# Mutating an antibody Fv against glycine cleavage system H protein

Our target is the glycine cleavage system H protein from Paenibacillaceae: MEIVQEYKYSEGHIWVRIDGNRATIGLTDFAQEEFGIIVFIELPEVGEKLTAGEPLGSMESVKTVTELYAPLSGQVLDINRELGSNPGLINMSPYHKGWILTMALEDPSELDGLWDAARYEQTYAHE

We start from this Fv, with its heavy (H:) and light (L:) chains each numbered sequentially: VH: QVQLKESGPGILQPSQTLSLTCSFSGFSDELRKSGFSWIRQPSGKGLEWLAHIGYLGRKKYNPSLKSRLKISKDTSNNQVFLKITSVDTADTATYYCVQRPKPYWGQGTSVTVSS VL: DIVLTQSPGSLAVSLGQRATISCRASESLQILKYILLHWYQQKPGQPPKLLIYRGDERESGIPDRFSGSGSRTDFTLTINPVEADDVATYYCQQILLVPLTFGAGTKLEIK

Predicted complex (target, then binder):
């Protein structure tokens, strides 16, 4: 399992990189390996509001369809437009080229509910 | 048991709008997380993917036809729809509804655009 | 768009013999270890029936005389031994990139 130590993580397998009052999010290496190759992804529009814990989108893999849950509340600033034609970037480069969206943070106190890398890894490492 | 059934007008004339319905049944609540595609096949010819609607309702279209296609769904009634505007004889085909990720095909509905 | 070229366009095979159907993709259909290609059988008046998914995985209920192989851009459906029930047209489909595309088909007949 590959992991980025300086990122924050949700229980729903979303990594979060904080850049001031903005966040970039994506799917963890563990989750992409479990879900299989992603062939279709549903993402919000730029400007949409996300609510922590609620669905932001979905992924259709060769195995199954699963929801993506927002790790934080806020407004979508940008989406990775390459995922529309090449969603497999999430599988090939989950922490870099496979980023999903950036967002403006509405409530920075929600960061306290995210996991550090150690907790995420300990929770899922044996799966 | 999963079942998909397409329905449509059978015959229509050029310039009209083709409206197709896919009704599905046999899904449990756990299996309702599905996407649906429309694929067509002219008689004696190959298969052409038209559109896909995801579980959350986002849509993808074949770029060559995108301006004429509209896919939608009504999950409360277990239905998926396809509209094709400004039809011509090249749109004559059997139209299939296909469930994803694992492809399950309906029986198809035949559509003829007669001049 | 990813173009799939099937060959031959048609073939006639004696009962009990081996049939080999080729599908060549204009771009690699492989991401990591995964093959993003399906094979279908279609008989007249019927929808396509899934035979092989993800390159080499036989669908439930499909006899083991049907097999898929290949990697990257070159894929093969093998039917061995051929039986009378196998008279049909066979299609490959890529599921990697939108628009999803199909091969033109290979018609199998018994000679």
């Amino acid at each position: 399992m590959e992991i980025v130590q300086e990122y924050k993580y949700s229980e729903g397998h979303i990594w979060v990189r904080i850049d001031g009052n903005r966040a970039t999010i994506g799917l963890t290496d563990f989750a992409q390996e479990e879900f299989g190759i992603i062939v279709f992804i549903e993402l919000p529009e730029v400007g949409e509001k996300l609510t922590a814990g609620e669905p932001l989108g979905s992924m259709e893999s060769v195995k199954t369809v699963t929801e993506l849950y927002a790790p934080l509340s806020g407004q979508v600033l940008d989406i990775n437009r390459e995922l529309g034609s090449n969603p497999g970037l999430i599988n090939m480069s989950p922490y870099h080229k496979g980023w999903i969206l950036t967002m403006a943070l509405e409530d920075p106190s929600e960061l306290d509910g995210l996991w550090d890398a150690a907790r995420y890894e300990q929770t899922y490492a044996h799966e | 048991q999963v079942q998909l059934k397409e329905s449509g007008p059978g015959i229509l004339q050029p310039s009209q709008t083709l409206s197709l319905t896919c009704s599905f049944s046999g899904f449990s609540d756990e299996l309702r997380k599905s996407g649906f595609s429309w694929i067509r096949q002219p008689s004696g010819k190959g298969l052409e993917w038209l559109a896909h609607i995801g579980y959350l309702g986002r849509k993808k279209y074949n770029p060559s036809l995108k301006s004429r296609l509209k896919i939608s769904k009504d999950t409360s009634n277990n239905q998926v729809f396809l509209k094709i505007t400004s039809v011509d004889t090249a749109d004559t085909a059997t139209y299939y509804c296909v469930q994803r990720p694992k492809p399950y095909w309906g029986q198809g509905t035949s559509v003829t655009v007669s001049s | 768009d990813i173009v799939l070229t099937q060959s031959p366009g048609s073939l006639a095979v004696s009962l009990g013999q081996r049939a080999t159907i080729s599908c060549r993709a204009s771009e690699s259909l492989q991401i990591l270890k995964y093959i993003l290609l399906h094979w279908y059988q279609q008989k007249p008046g019927q929808p396509p029936k899934l035979l092989i998914y993800r390159g080499d995985e036989r669908e439930s209920g499909i006899p083991d005389r049907f097999s898929g192989s290949g990697s990257r851009t070159d894929f093969t459906l093998t039917i061995n031994p051929v039986e009378a029930d196998d008279v049909a047209t066979y299609y490959c489909q890529q599921i990697l990139l939108v628009p999803l595309t199909f091969g033109a088909g290979t018609k199998l007949e018994i000679k």

Every structure and binding outcome we discuss is a computational prediction, and none has been measured.

## Arginine in place of H:Gly57

We begin in CDR-H2, where the backbone of H:Gly57 hydrogen-bonds to Glu42, on a strand of the target. The predicted consequence for complex formation is a large loss. The variant has no reliable docked structure, so we can only infer that this spot suits glycine's small size or flexibility. The starting design remains our template, the best so far, on which each new variant is built and judged.

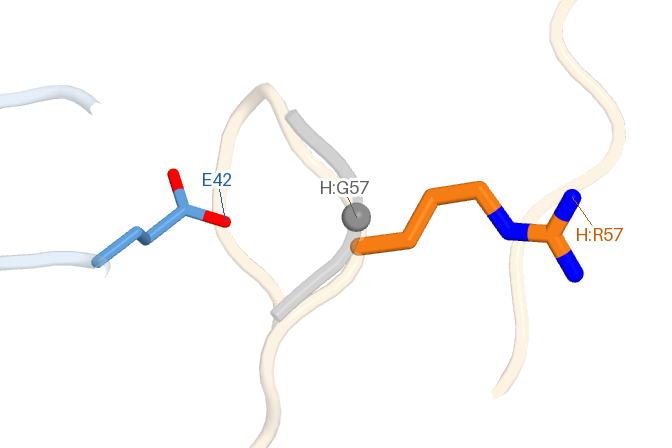
Arginine in place of H:Gly57 beside target Glu42, with the old side chain gray, the new one orange and target residues blue. In every panel, a dashed line is a polar contact in that particular model; the description keeps to bonds found in a majority of the models.

## Tryptophan in place of H:Tyr55

Nearby, H:Tyr55 bonds to target Glu42 through its backbone, lies against Val65 and Glu67, and hydrogen-bonds to the latter. The consequence of tryptophan is weakened predicted binding. Again the model cannot place the antibody with confidence. Perhaps the larger double ring fits poorly here. We keep tyrosine.

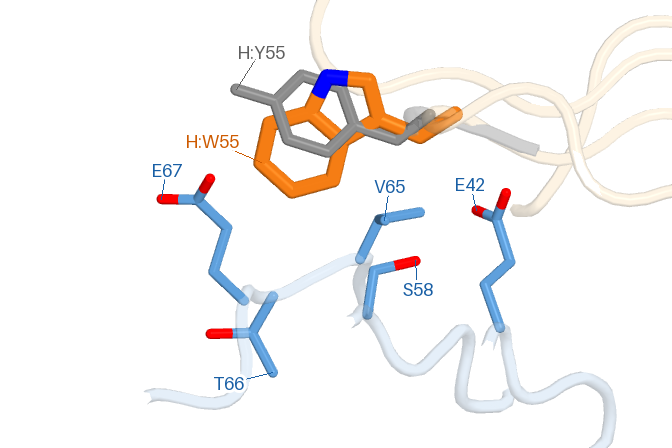
Tryptophan in place of H:Tyr55, with target Glu42, Val65 and Glu67.

## Threonine in place of H:Arg100

In CDR-H3, H:Arg100 only grazes target Glu60. Threonine, applied to this binder, yields a tighter predicted binder. It hydrogen-bonds to Glu60, and H:Lys33 comes to rest on target Val65. In this setting, a short hydroxyl side chain seems well placed to reach the carboxylate. This variant becomes the template.

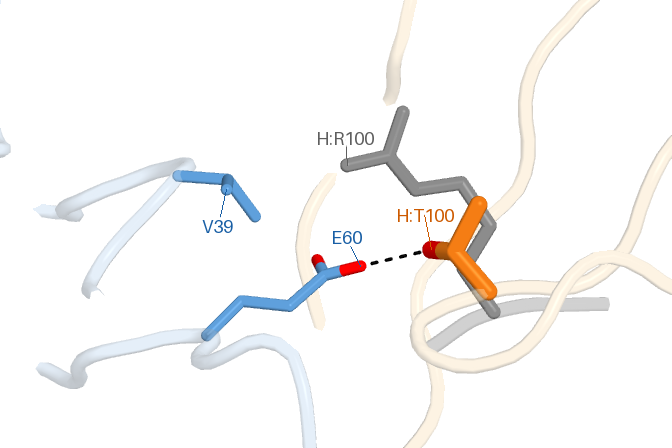
Threonine in place of H:Arg100, with target Val39 and Glu60.

## Arginine in place of H:Gly57, with H:Thr100 present

On the new template, H:Gly57 still makes its backbone bond to target Glu42. The bottom line on arginine is poorer predicted binding. This time we have a structure: the bond survives, H:Trp49 and L:Val98 meet target Phe40, and L:Val98 also reaches Ser85. Those contacts don't explain the decline, though arginine gains no salt bridge to repay its bulk. Glycine stays.

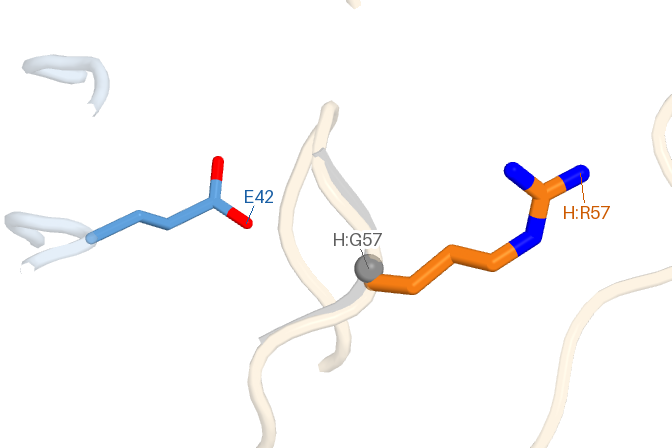
Arginine in place of H:Gly57, next to target Glu42.

## Tyrosine in place of H:Ser34

Over in CDR-H1, H:Ser34 just brushes target Val65. With tyrosine, the predicted effect on complex formation is a loss. The ring is no more engaged with Val65 than serine was, and the contacts offer no clear cause. We leave serine in place.

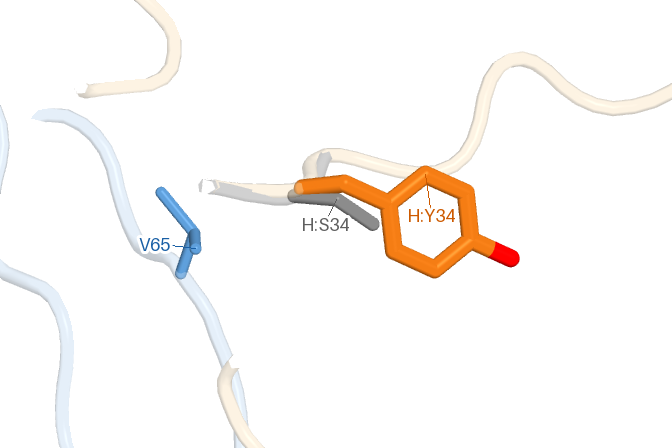
Tyrosine in place of H:Ser34, near target Val65.

## Aspartate in place of H:Leu56

Back in CDR-H2, H:Leu56 makes a backbone bond to target Glu42 and covers Glu42, Gly57 and Ser58. The consequence of aspartate is greatly weakened predicted binding, with no dependable model of the complex. Charge repulsion is a likely reason, since we are putting a carboxylate near target Glu42 and Glu67. We retain leucine.

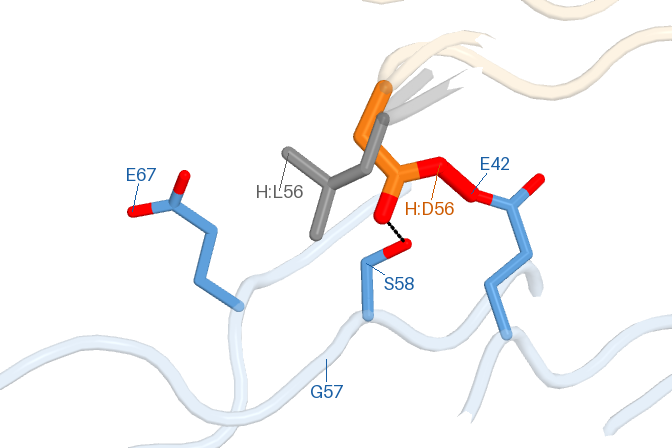
Aspartate in place of H:Leu56, with target Glu42, Gly57, Ser58 and Glu67.

## Arginine in place of H:Leu56 and leucine in place of H:Pro101

Now we pair a mutation at that same leucine with one in CDR-H3, where H:Pro101 lies across target Glu60 and Val62 through Val65. Together they yield a binder predicted to be roughly equivalent to the template.

H:Arg56 keeps leucine's contacts and adds a salt bridge to target Glu67, while H:Leu101 shifts toward Val39, Phe40 and Ser61. The H:Gly35 backbone bonds to target Glu60, but H:Thr100 no longer does, and H:Tyr55 leaves Val65. Gains and losses may cancel, though we cannot separate the mutations. Neither is carried forward.

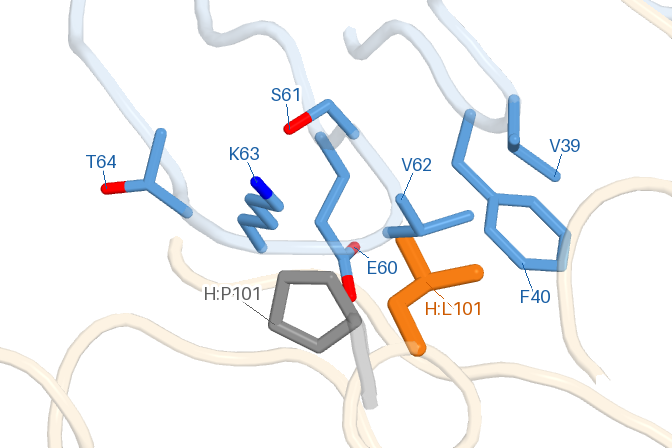
Leucine in place of H:Pro101, with target Val39, Phe40 and Glu60 through Thr64.

## Alanine in place of L:Leu96

Let's turn to CDR-L3, where L:Leu96 has only glancing contact with target Ser85 and Pro87. The bottom line on alanine is improved predicted binding. Alanine itself merely skims Ser85 and Asn86, so look at the surroundings: H:Trp49 and L:Val98 settle on target Phe40, and L:Leu32 on Asn91, although H:Arg58 loses its salt bridge to Glu45. Trimming a little-used side chain may let its neighbors seat better. This is our new template.

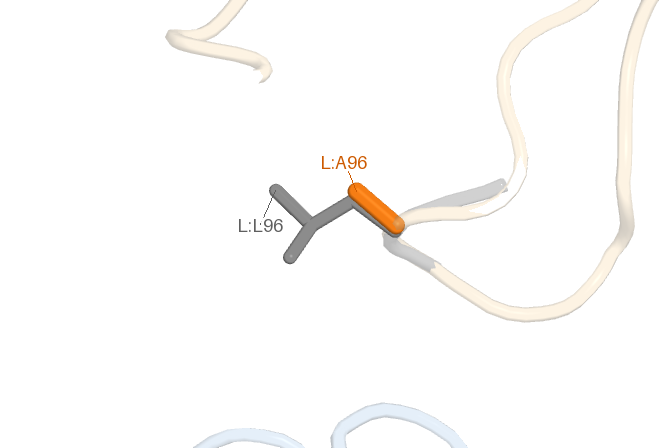
Alanine in place of L:Leu96, with no target residue near enough to be drawn.

## Arginine in place of H:Gly54

H:Gly54, in CDR-H2, makes only faint contact with target Glu42. Arginine's predicted consequence for complex formation is a large loss, and no convincing bound arrangement emerges. Although acidic partners are close, there may simply be no room for a long side chain. We stay with glycine.

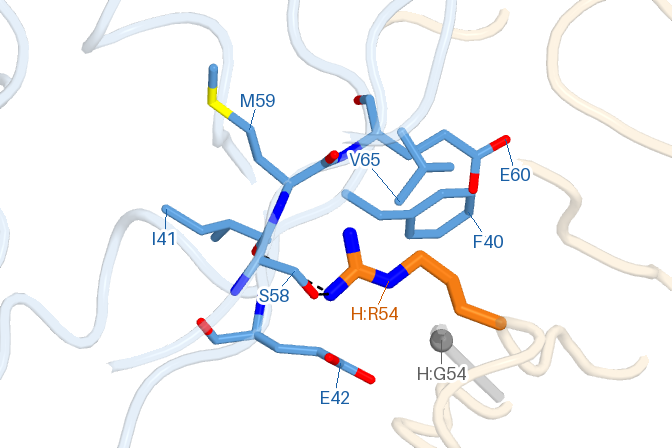
Arginine in place of H:Gly54, with target Phe40, Glu42, Ser58 and Glu60.

## Methionine in place of H:Arg58

Further along the loop, H:Arg58 rests on target Glu42 and bonds to it through the backbone. It also hydrogen-bonds to the Leu43 backbone and forms a salt bridge with Glu48. The consequence of methionine is much weaker predicted binding. The Glu42 contacts remain, but the Leu43 bond and salt bridge disappear, and L:Leu32 slides from target Asn91 to Met92. Length without charge or a hydrogen-bond donor appears insufficient, and the template stands.

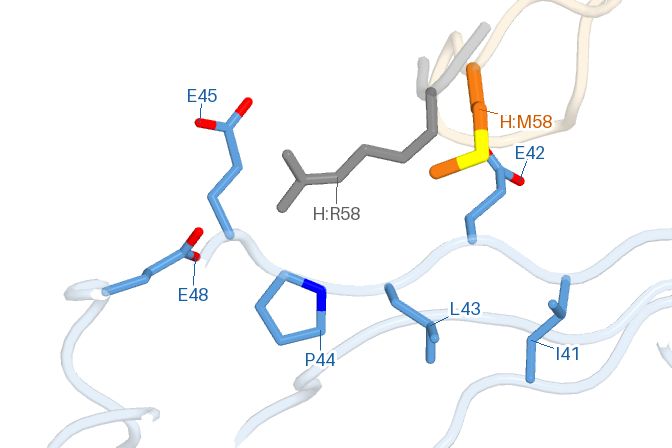
Methionine in place of H:Arg58, with target Glu42, Leu43, Glu45 and Glu48.

## Lysine in place of H:Arg58

We take the same arginine, with its links to target Glu42, Leu43 and Glu48. Lysine yields a binder predicted to match the template, more or less. It holds on to Glu42, gives up the Leu43 bond and pairs with Glu45 instead of Glu48. Set beside methionine, this suggests that positive charge matters more than the exact partner. With nothing gained, arginine stays.

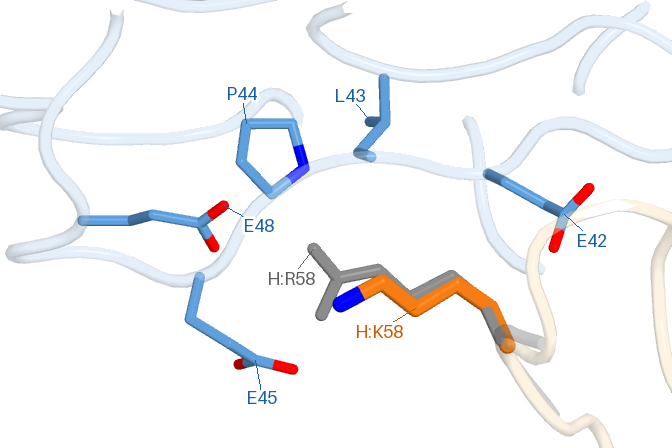
Lysine in place of H:Arg58, with target Glu42, Leu43, Glu45 and Glu48.

## Isoleucine in place of H:His52 and lysine in place of H:Leu56

Both positions are in CDR-H2. H:His52 leans on target Phe40 and hydrogen-bonds to Glu60, while H:Leu56 covers Glu42, Gly57 and Ser58. The bottom line on the pair is far poorer predicted binding, without a trustworthy structure. Isoleucine cannot make histidine's side-chain bond, and a positive charge at H:56 was tolerated in an earlier pair. That casts suspicion on losing histidine, but neither mutation is tested alone. We discard both.

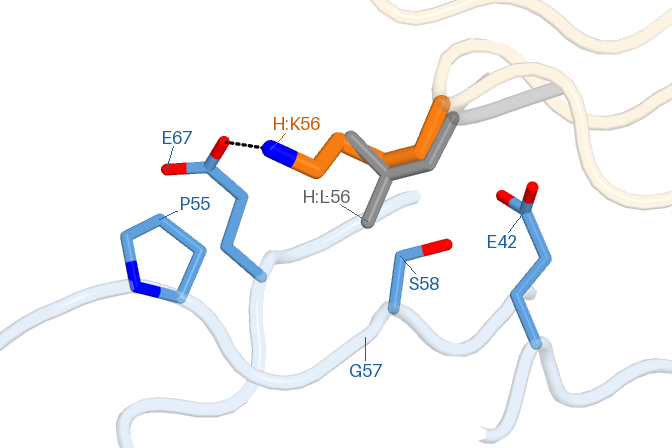
Lysine in place of H:Leu56, with target Glu42, Gly57, Ser58 and Glu67.

## Lysine in place of H:Tyr55 and leucine in place of L:Tyr53

Here H:Tyr55 bonds to target Glu42 through its backbone and lies on Val65 and Glu67. The framework residue L:Tyr53 hydrogen-bonds to the backbone of target Val62. For complex formation, the pair makes essentially no predicted difference.

H:Lys55 preserves tyrosine's contacts and adds a salt bridge to Glu67, so a flexible chain seems to fit where tryptophan fared poorly. L:Leu53, however, has no lasting hold on the target. One change may offset the other, and the template is unchanged.

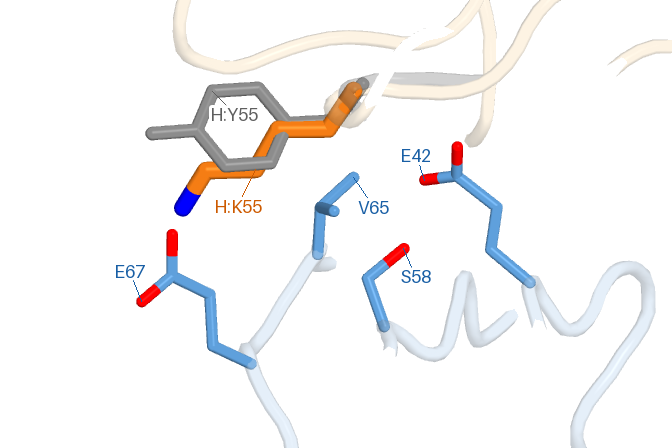
Lysine in place of H:Tyr55, with target Glu42, Val65 and Glu67.

## Phenylalanine in place of H:Lys60 and valine in place of H:Pro101

H:Lys60, in CDR-H2, sits against target Phe40 and Gly84, and H:Pro101 against Glu60, Lys63, Thr64 and Val65. The consequence of these mutations is strengthened predicted binding.

H:Phe60 meets Phe40, and H:Val101 keeps proline's partners except Val65. H:Lys102 gains a backbone-to-backbone bond with target Val62, H:Arg58 recovers Glu45, and L:Ile31 reaches Gly88, though H:Tyr55, L:Leu32 and L:Arg54 lose some packing. Aromatic contact with Phe40 could help, as could freeing the CDR-H3 backbone from proline's ring, but we cannot divide the credit. Both enter the template.

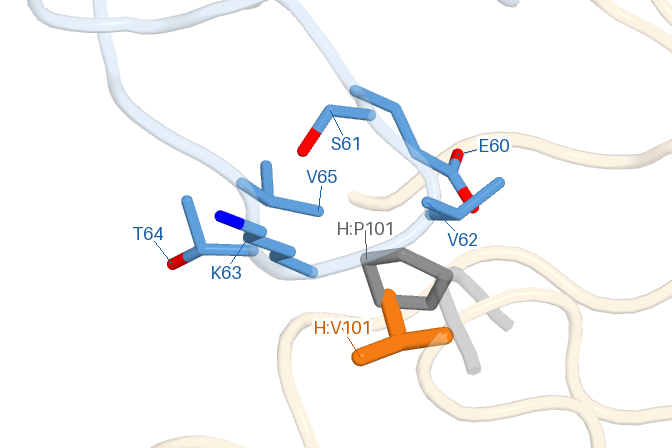
Valine in place of H:Pro101, with target Glu60 through Val65.

## Lysine in place of H:Gly54

We return to H:Gly54 and its slight contact with target Glu42. Lysine yields a far looser predicted binder, which the model cannot dock reliably. Since arginine does the same, we infer that the loop needs glycine's compactness or backbone freedom here. Glycine is retained.

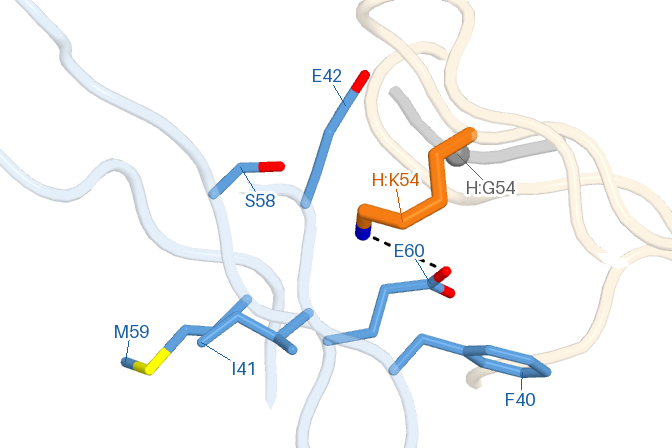
Lysine in place of H:Gly54, with target Phe40, Glu42, Ser58 and Glu60.

## Tyrosine in place of H:Arg58

In the current template, H:Arg58 engages target Glu42 and the Leu43 backbone, with salt bridges to Glu45 and Glu48. The bottom line on tyrosine is poorer predicted binding. It maintains the hydrogen bonds and even packs against Leu43, but the salt bridges are gone. Like methionine and lysine, it points to the value of positive charge, so we keep arginine.

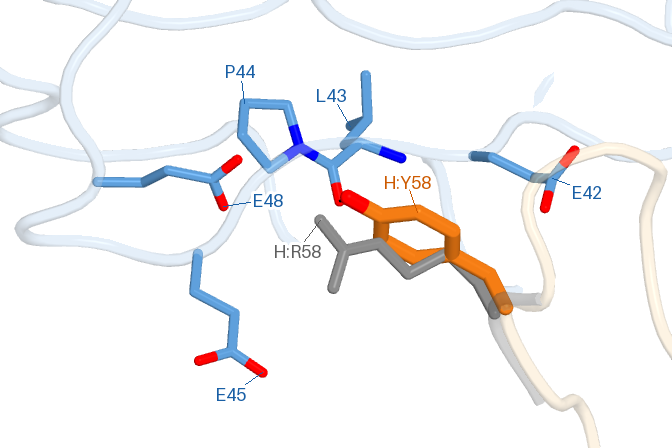
Tyrosine in place of H:Arg58, with target Glu42, Leu43, Glu45 and Glu48.

## Arginine in place of H:Thr100

H:Thr100 hydrogen-bonds to target Glu60, and this mutation restores the original residue. The predicted consequence for complex formation is a gain. Arginine only grazes Glu60, Lys63, Thr64 and Val65. Next door, H:Val101 moves from target Lys63 and Thr64 onto Val39 and Phe40, while H:Tyr55 regains Val65 and H:Lys102 loses its backbone bond.

The benefit probably comes from that hydrophobic repacking. Threonine is favored in the earlier template, with proline beside it, so the preference at H:100 seems to depend on context. We adopt arginine.

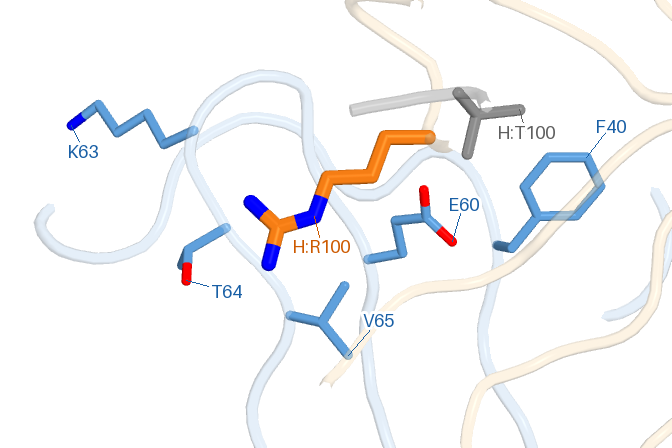
Arginine in place of H:Thr100, with target Phe40, Glu60, Lys63, Thr64 and Val65.

## What this target wants from a binder

That last variant is our best overall, with a confidently modelled interface and far better predicted binding than the start. It differs from the start by H:Phe60, H:Val101 and L:Ala96.

Here is its sequence: VH: QVQLKESGPGILQPSQTLSLTCSFSGFSDELRKSGFSWIRQPSGKGLEWLAHIGYLGRKFYNPSLKSRLKISKDTSNNQVFLKITSVDTADTATYYCVQRVKPYWGQGTSVTVSS VL: DIVLTQSPGSLAVSLGQRATISCRASESLQILKYILLHWYQQKPGQPPKLLIYRGDERESGIPDRFSGSGSRTDFTLTINPVEADDVATYYCQQIALVPLTFGAGTKLEIK

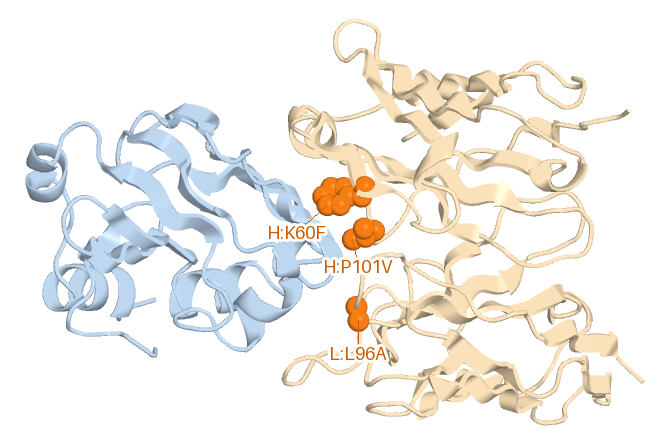
The final complex, with the target pale blue, the binder pale orange and side chains that differ from the start as orange spheres.

The predictions favor a CDR-H2 whose backbone, from H:55 through H:58, grips target Glu42. Around that acidic patch, they prefer glycine at H:54 and H:57 and a positive charge at H:58. Tyrosine at H:55 and leucine at H:56 supply packing, and positive replacements there break even at best, in paired mutations.

They also favor hydrophobic cover for target Val39 and Phe40, provided by H:Trp49, H:Phe60, H:Val101, L:Ile95, L:Val98 and L:Leu100, with H:His52 both touching Phe40 and bonding to Glu60. A small residue suits L:96. The remaining contacts are largely packing: L:Ile31, L:Tyr34 and L:Leu36 around target Ile37, and H:Lys102, L:Tyr53 and L:Arg54 around Val62.

The predictions argue against long side chains at those glycines, a negative charge at H:56, an uncharged H:58, tryptophan at H:55 and tyrosine at H:34. And as H:100 shows us, a preference seen in one template is worth testing again once its neighbors change.